The target is a regulatory protein from Actinomycetes, or possibly one domain of it, and the binder is a nanobody (VHH).

Target sequence: MALLAGVPDDVRRGFAAQVLGPVLDHDVRSGTGLAETLATFLDESGSWSRTAARLHLHVNTVRYRIGRVEELTGRDLGSFSDRVDLYLALRSR

Starting nanobody: QVQLQESGGGSVQAGGSLRLSCVASGSISSIHWMDWYRQAPGKQRELVAGISRSGKTNYGDFVKGRFTISRDNAKNTVYLQMDSLKPEDTAVYYCAALADDESGDAEEYWGHGTQVTVSS

This is the structural model for those sequences.
């Protein structure tokens, strides 16, 4: 993401904390992989089955984790603009 | 922890309609998805429709607008309205719930199934 390289560090970290903070906190507390699952889901263009295959998980684990990400972030993973925001937040960590 | 009871199955002529119901009890606040699956003889179980607790829905490709999933939160009940039924819709229909488990991920709970039979 060449554009992000020009964003001040405090702006990037603030954006990531606002958007993904609850997901990252959840992963620290519970030892689960919400952030990794989200990143893979976005890389697989929103495919539950390809995400599950790539992570060696059951597809219902992916459905569950993506639902938790939506709840924790208030974002809709069926929305392209929300997917873009989440992707940028992941890259701004 | 979660119990599911289906009802509304039965026999109907092709082109007819049925409405399935699934009542959830137990740890219902832990449920993230309520789904309908079906299994015809000699076939693998397949997703028919799902509804998340935020109200998102999804459908199996074979549905093609003929079925509608909905819910009544006051009754902890999920419905599957099945219209324009075809003989190939004949199957046992199962309600399933995807709910929190103790490991921080999810567990599936299943009802006992209800038979749907569509005659030519």
């Amino acid at each position: 993401m060449a554009l992000l390289a020009g964003v001040p560090d405090d702006v990037r970290r603030g954006f990531a904390a606002q958007v993904l903070g609850p997901v990252l906190d959840h992963d620290v507390r519970s030892g689960t992989g919400l952030a990794e699952t989200l990143a893979t889901f976005l890389d697989e263009s929103g495919s539950w089955s390809r995400t599950a295959a790539r992570l060696h998980l059951h597809v219902n684990t992916v459905r569950y984790r993506i639902g938790r990400v939506e709840e924790l972030t208030g974002r809709d993973l069926g929305s392209f603009s929300d997917r873009v925001d989440l992707y940028l937040a992941l890259r701004s960590r | 922890q979660v119990q599911l009871q289906e009802s509304g199955g039965g026999s109907v002529q092709a082109g007819g309609s049925l409405r399935l119901s699934c009542v959830a009890s137990g740890s219902i606040s832990s449920i993230h998805w309520m789904d309908w699956y079906r299994q015809a003889p000699g076939k693998q179980r397949e997703l028919v429709a799902g509804i998340s607790r935020s109200g998102k829905t999804n459908y199996g490709d074979f549905v093609k607008g003929r079925f509608t999933i909905s819910r009544d939160n006051a009754k902890n009940t999920v419905y599957l309205q099945m219209d324009s039924l075809k003989p190939e819709d004949t199957a046992v229909y199962y309600c399933a719930a995807l709910a929190d488990d103790e490991s921080g991920d999810a567990e599936e709970y299943w009802g006992h199934g209800t038979q749907v039979t569509v005659s030519s």

The site is mostly helical. Target residues Asn60, Arg63, Tyr64, Arg65, Gly67 and Arg68 form a basic and aromatic surface, with Trp48 nearby, while Glu70, Glu71 and the loop residue Asp76 form an acidic edge. Numbering is sequential along each chain and follows no antibody scheme. All structures here are predicted, and statements about binding come from scoring their interfaces, not from measurement.

The starting nanobody is the first parent, and each variant is compared with the parent from which it is made.

## Variant 1: H32F+N58F+L98I+E108Q

The combination H32F+N58F+L98I+E108Q is predicted to strengthen binding. In CDR1, Phe32 keeps the histidine's contacts with target Tyr64 and Arg68 and also covers Gly67 and Glu71. In CDR2, Phe58 lies against target Trp48, as the asparagine does. In CDR3, Ile98 adds target Arg63 to its neighbors Asn60 and Tyr64, and Gln108 preserves a hydrogen bond to Asn60. Broader nonpolar packing is a plausible cause, though no single mutation can be credited. This variant becomes the parent.

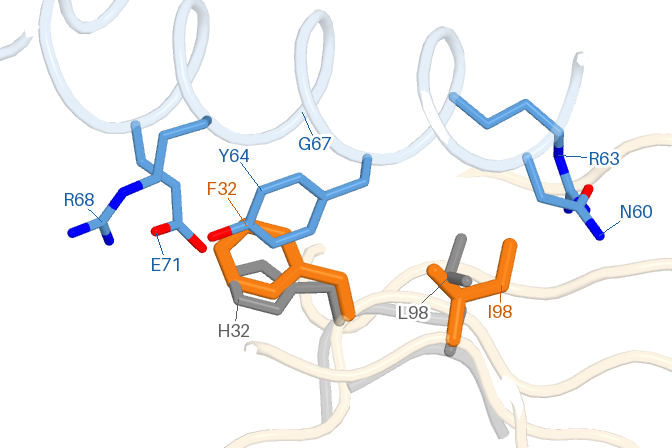
H32F and L98I, with old side chains in gray, new ones in orange, and target residues including Arg63, Tyr64 and Arg68 in blue. Here and below, any dashes link polar atoms that lie close in one sampled model; some don't hold up in repeat predictions, and the text doesn't count them.

## Variant 2: R53Y

With R53Y in CDR2, predicted affinity is much lower. Binder Arg53 forms a salt bridge with target Glu71, despite sitting near the like charge of Arg68. Tyrosine removes that repulsion but offers only a hydrogen bond to the Glu71 backbone. The charge pair seems to matter more, even though binder Asp100 gains a salt bridge to Arg68. Arg53 stays.

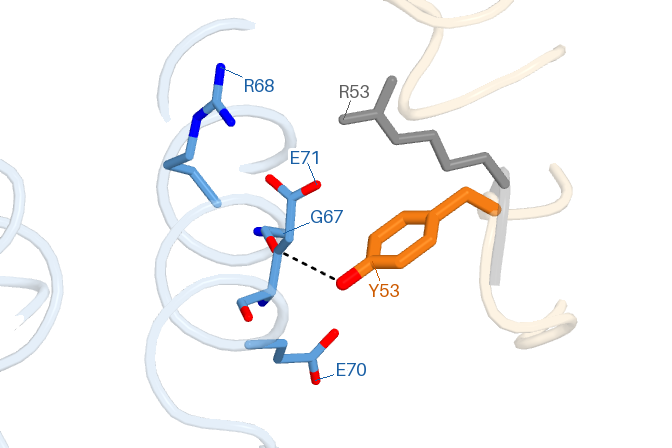
R53Y beside target Arg68, Glu70 and Glu71.

## Variant 3: D100E

D100E, in CDR3, is expected to help. Both acids pack against target Tyr64 and hydrogen-bond to it, but glutamate also forms a salt bridge with target Arg68. Its extra methylene probably lets the carboxylate serve both partners. Binder Ile98 loses contact with Tyr64, apparently an affordable cost, and Glu100 is carried forward.

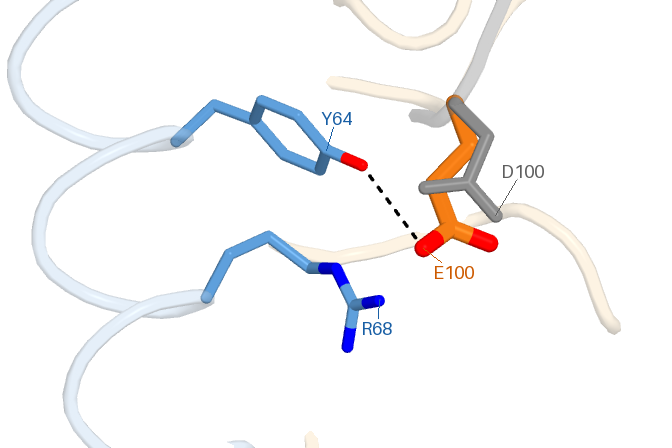
D100E with target Tyr64 and Arg68.

## Variant 4: K56R

The CDR2 variant K56R is inferior by the score. Binder Lys56 pairs with both Glu70 and Asp76 on the target, whereas arginine pairs only with Glu70. The bridge from binder Glu100 to target Arg68 also disappears. Charge is conserved, so lysine's compact ammonium group may simply fit between the acids better. The parent stands.

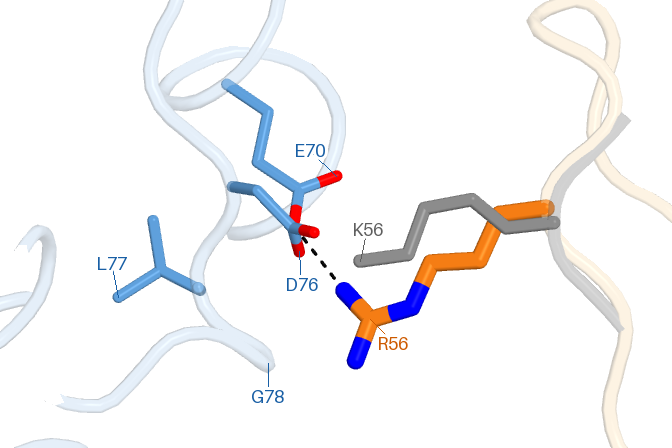
K56R near target Glu70, Asp76, Leu77 and Gly78.

## Variant 5: I28T+F58E+S103G+A106V

Together, I28T+F58E+S103G+A106V are predicted to weaken binding greatly. Binder positions 28 and 103 have little or no target contact before or after. Glu58 trades aromatic packing on target Trp48 for a hydrogen bond to it and a salt bridge with Arg63, while Val106 adds target Asn60 to the alanine's contact with Tyr64.

Elsewhere, binder Ile98 leaves Arg63, and the CDR3 salt bridges to target Arg65 and Arg68 break. These losses may outweigh the gains, but the blame cannot be assigned to one mutation. None is kept.

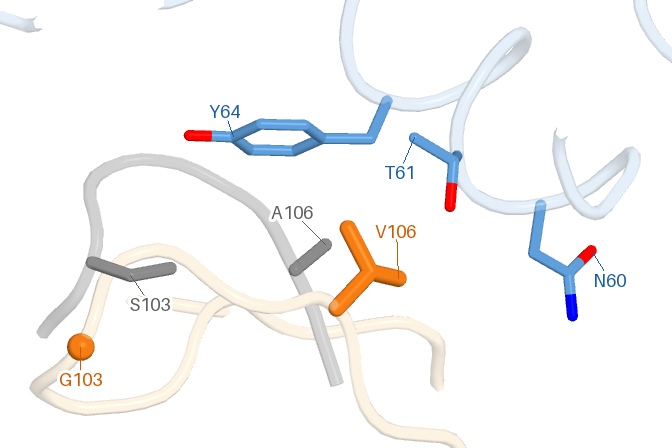
A106V and S103G with target Asn60, Thr61 and Tyr64.

## Variant 6: F32V+I98L+E100V+D105S

F32V+I98L+E100V+D105S is expected to hurt severely. The complex cannot be modelled reliably, so its new contacts are unknown. The mutations remove the binder ring that covers target Tyr64 and Gly67, alter the side chain beside Asn60 and Arg63, and take away the acids paired with Arg68 and Arg65. Any of these changes could contribute, and the parent is retained.

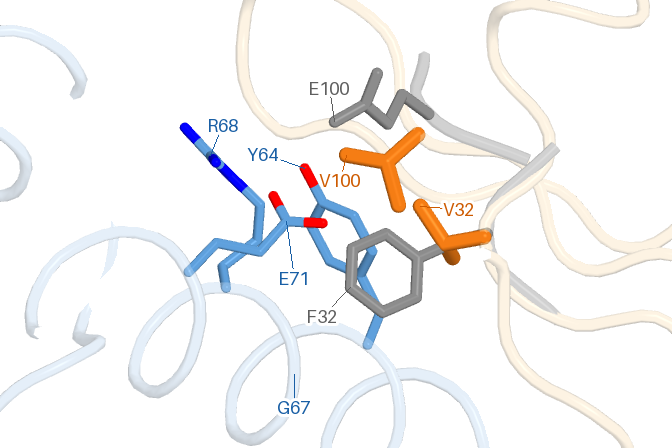
F32V and E100V, with the variant laid onto the parent's pose, near target Tyr64, Gly67, Arg68 and Glu71.

## Variant 7: S103G

S103G alone leaves predicted affinity essentially unchanged. Serine and glycine at this CDR3 position both just graze target Ser30 and Thr32, so the hydroxyl appears to add little. This also makes S103G an unlikely sole cause of the loss in variant 5. The parent keeps Ser103.

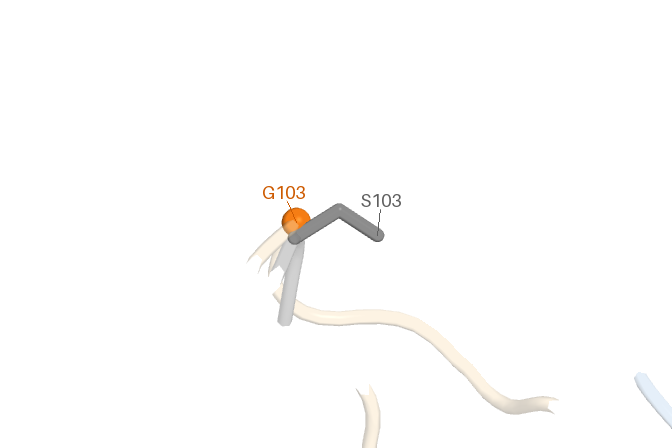
S103G, with no target residue close enough to be drawn.

## Variant 8: I98L

By the score, I98L is far inferior to the parent. Isoleucine rests against target Asn60 and Arg63, and leucine against Asn60 and Tyr64. Binder Arg53 loses its bridge to target Glu71, and Glu100 its hydrogen bond to Tyr64. Meanwhile, binder Ser54 gains a hydrogen bond to target Glu70, and Lys56 meets Trp48 and Leu77. Such scattered changes suggest a shifted pose more than a local defect. Ile98 remains.

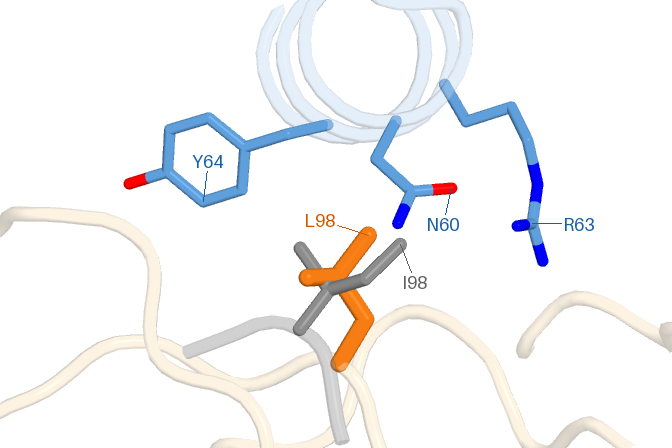
I98L beside target Asn60, Arg63 and Tyr64.

## Variant 9: F32L+K56S+F58L+D105W

Predicted affinity is far lower for F32L+K56S+F58L+D105W. No dependable binding geometry emerges, so only the parent's contacts offer clues. The binder gives up aromatic rings facing target Tyr64 and Trp48, along with the charges that pair with Glu70, Asp76 and Arg65. Their separate costs are unknown, and the variant is set aside.

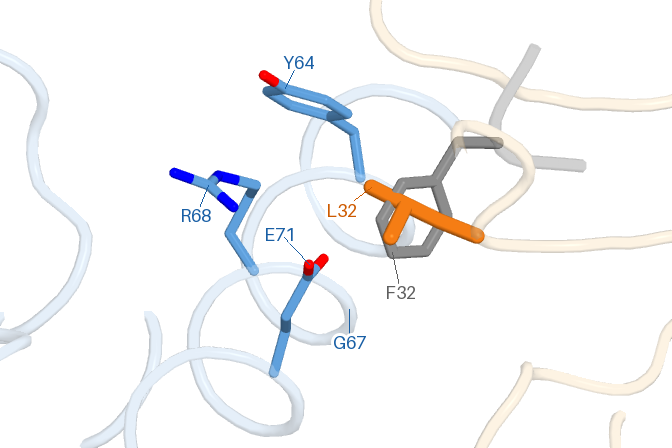
F32L with target Tyr64, Gly67, Arg68 and Glu71.

## Variant 10: K56N

K56N is predicted to weaken binding sharply. Asparagine hydrogen-bonds to target Glu70 and the Gly78 backbone, replacing lysine's salt bridges to Glu70 and Asp76. Binder Ser54, Ile98 and Gly104 gain contacts, but Asp105 loses its bridge to target Arg65. Taken with K56R, this suggests that the acidic edge favors a positive charge, preferably with lysine's shape. Lys56 is retained.

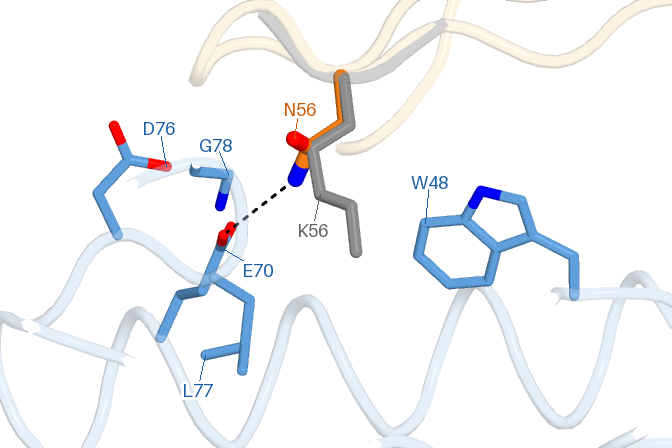
K56N, with the old binder laid onto the new pose, near target Glu70, Asp76 and Gly78.

## Variant 11: D105Q

The CDR3 mutation D105Q is expected to hurt. Aspartate forms a salt bridge with target Arg65, whereas neutral glutamine only brushes that arginine and target Thr32. A new backbone hydrogen bond from binder Gly104 to target Tyr64 apparently fails to replace the charge pair. The parent keeps Asp105.

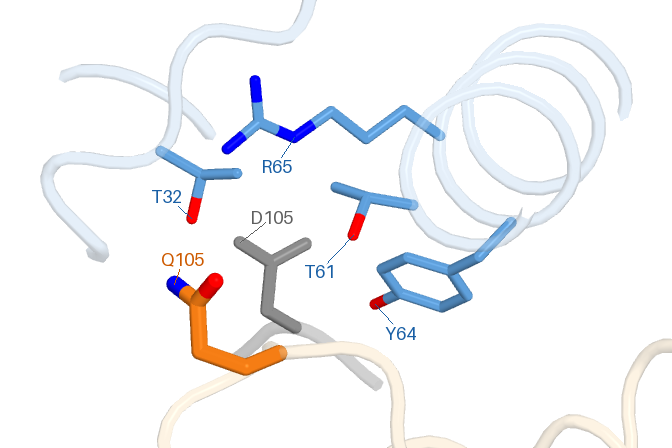
D105Q near target Thr32, Tyr64 and Arg65.

## Variant 12: D101L

D101L, also in CDR3, is superior by the score. Neither side chain makes a lasting contact with the target, so direct contacts do not explain the gain. Removing a charge from an acid-rich loop might alter its preferred shape, but that is conjecture. Leu101 becomes part of the parent.

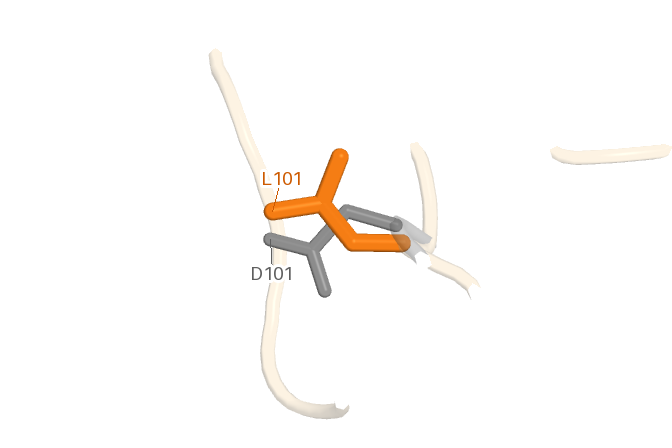
D101L, with no target residue near enough to show.

## Variant 13: G104R

With G104R, predicted affinity is lower. The CDR3 glycine lightly touches target Thr32, while arginine finds no stable partner. This small difference explains little. The loop may need glycine's backbone freedom, or a positive charge may be unwelcome near the target's arginines. Gly104 stays.

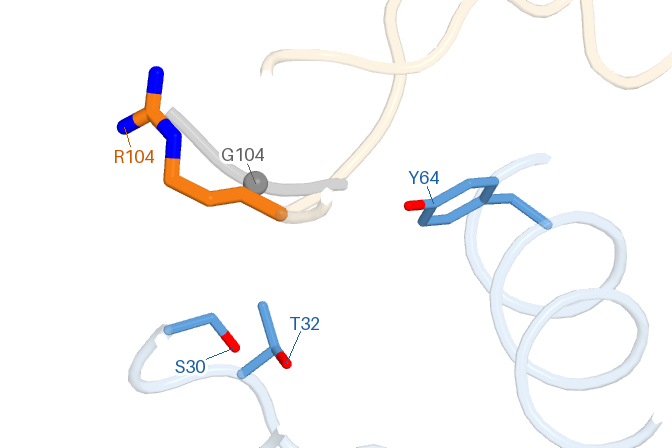
G104R with target Ser30, Thr32 and Tyr64.

## Variant 14: I98L

I98L, now made in the parent carrying Leu101, is about level by the score. Leucine keeps the contact with target Asn60 and loses Arg63, without the wider rearrangement of variant 8. The two parents differ only at position 101, so the contrast may reflect loop context or variability in the prediction. Ile98 is kept, although its advantage over leucine is uncertain.

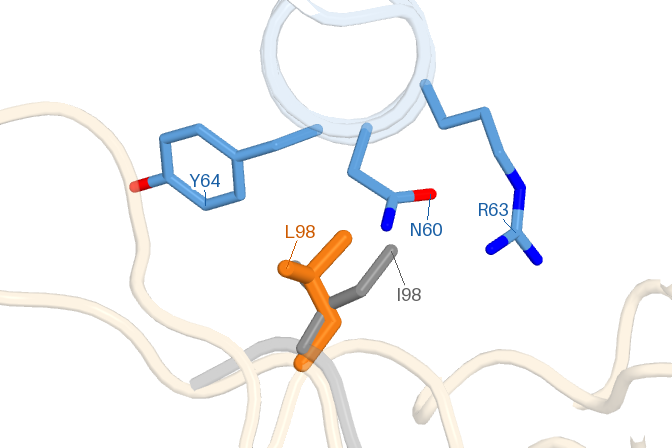
I98L with target Asn60, Arg63 and Tyr64.

## Variant 15: I98Y

I98Y is expected to hurt considerably. Tyrosine lies against target Asn60 and Tyr64 instead of Asn60 and Arg63. Binder Trp33 also meets Asn60 and Tyr64, giving up its packing on target Trp48 and its hydrogen bond to the Arg63 backbone, and binder Glu100 loses its bridge to Arg68. The ring is probably too bulky to fit without disturbing its neighbors. The parent is unchanged.

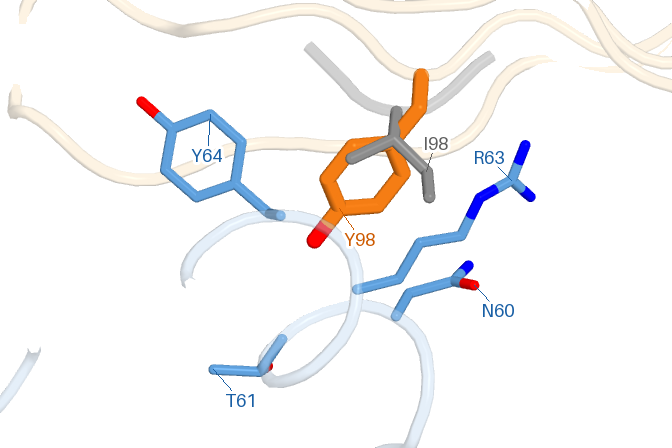
I98Y beside target Asn60, Thr61, Arg63 and Tyr64.

## Variant 16: F58W

F58W is predicted to leave binding much the same. Either aromatic side chain rests against target Trp48, and the larger indole finds no additional partner. Phenylalanine appears to supply enough surface and is retained.

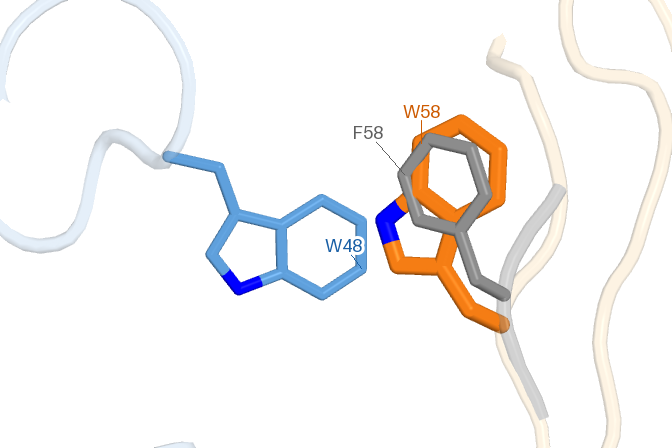
F58W against target Trp48.

## The final design

The best design overall is variant 12, which carries H32F+N58F+L98I+D100E+D101L+E108Q. Its interface is modelled with confidence, and its predicted affinity is much higher than that of the starting nanobody.

Final nanobody: QVQLQESGGGSVQAGGSLRLSCVASGSISSIFWMDWYRQAPGKQRELVAGISRSGKTFYGDFVKGRFTISRDNAKNTVYLQMDSLKPEDTAVYYCAAIAELESGDAEQYWGHGTQVTVSS

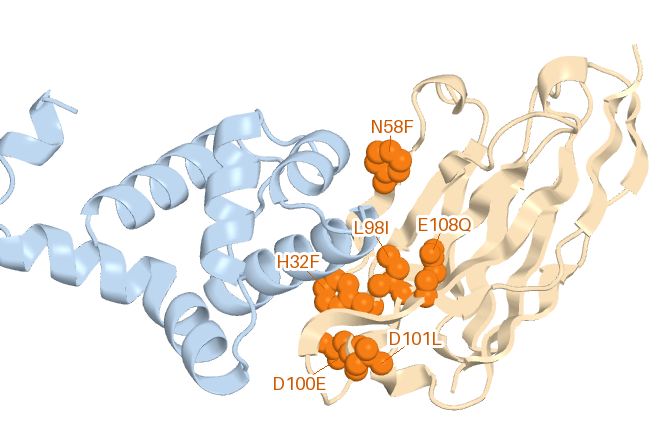
The whole final complex, with the target in pale blue, the binder in pale orange, and side chains that differ from the start as orange spheres.

The predictions favor a binder with a nonpolar center flanked by complementary charges. In the center, binder Phe32 covers the helix around target Tyr64 and Gly67, Trp33 lies against target Trp48 and Arg63, and either phenylalanine or tryptophan at binder position 58 meets Trp48. Position 98 suits a medium aliphatic side chain, most consistently isoleucine. Binder Asp35, Ala106 and Gln108 contact target Arg63, Tyr64 and Asn60 respectively, though their separate contributions, like those of Phe32 and Trp33, are untested.

Around this center, the favored design places CDR2 cations against the target's acids, with Arg53 at Glu71 and Lys56 at Glu70 and Asp76. It places CDR3 acids against the target's arginines, with the longer Glu100 at Arg68 and Asp105 at Arg65. Leucine is preferred to aspartate at binder position 101, for reasons the contacts do not reveal.

The predictions argue against neutralizing those paired charges, even in exchange for hydrogen bonds, and against arginine at binder position 56 or 104 or a bulky ring at 98.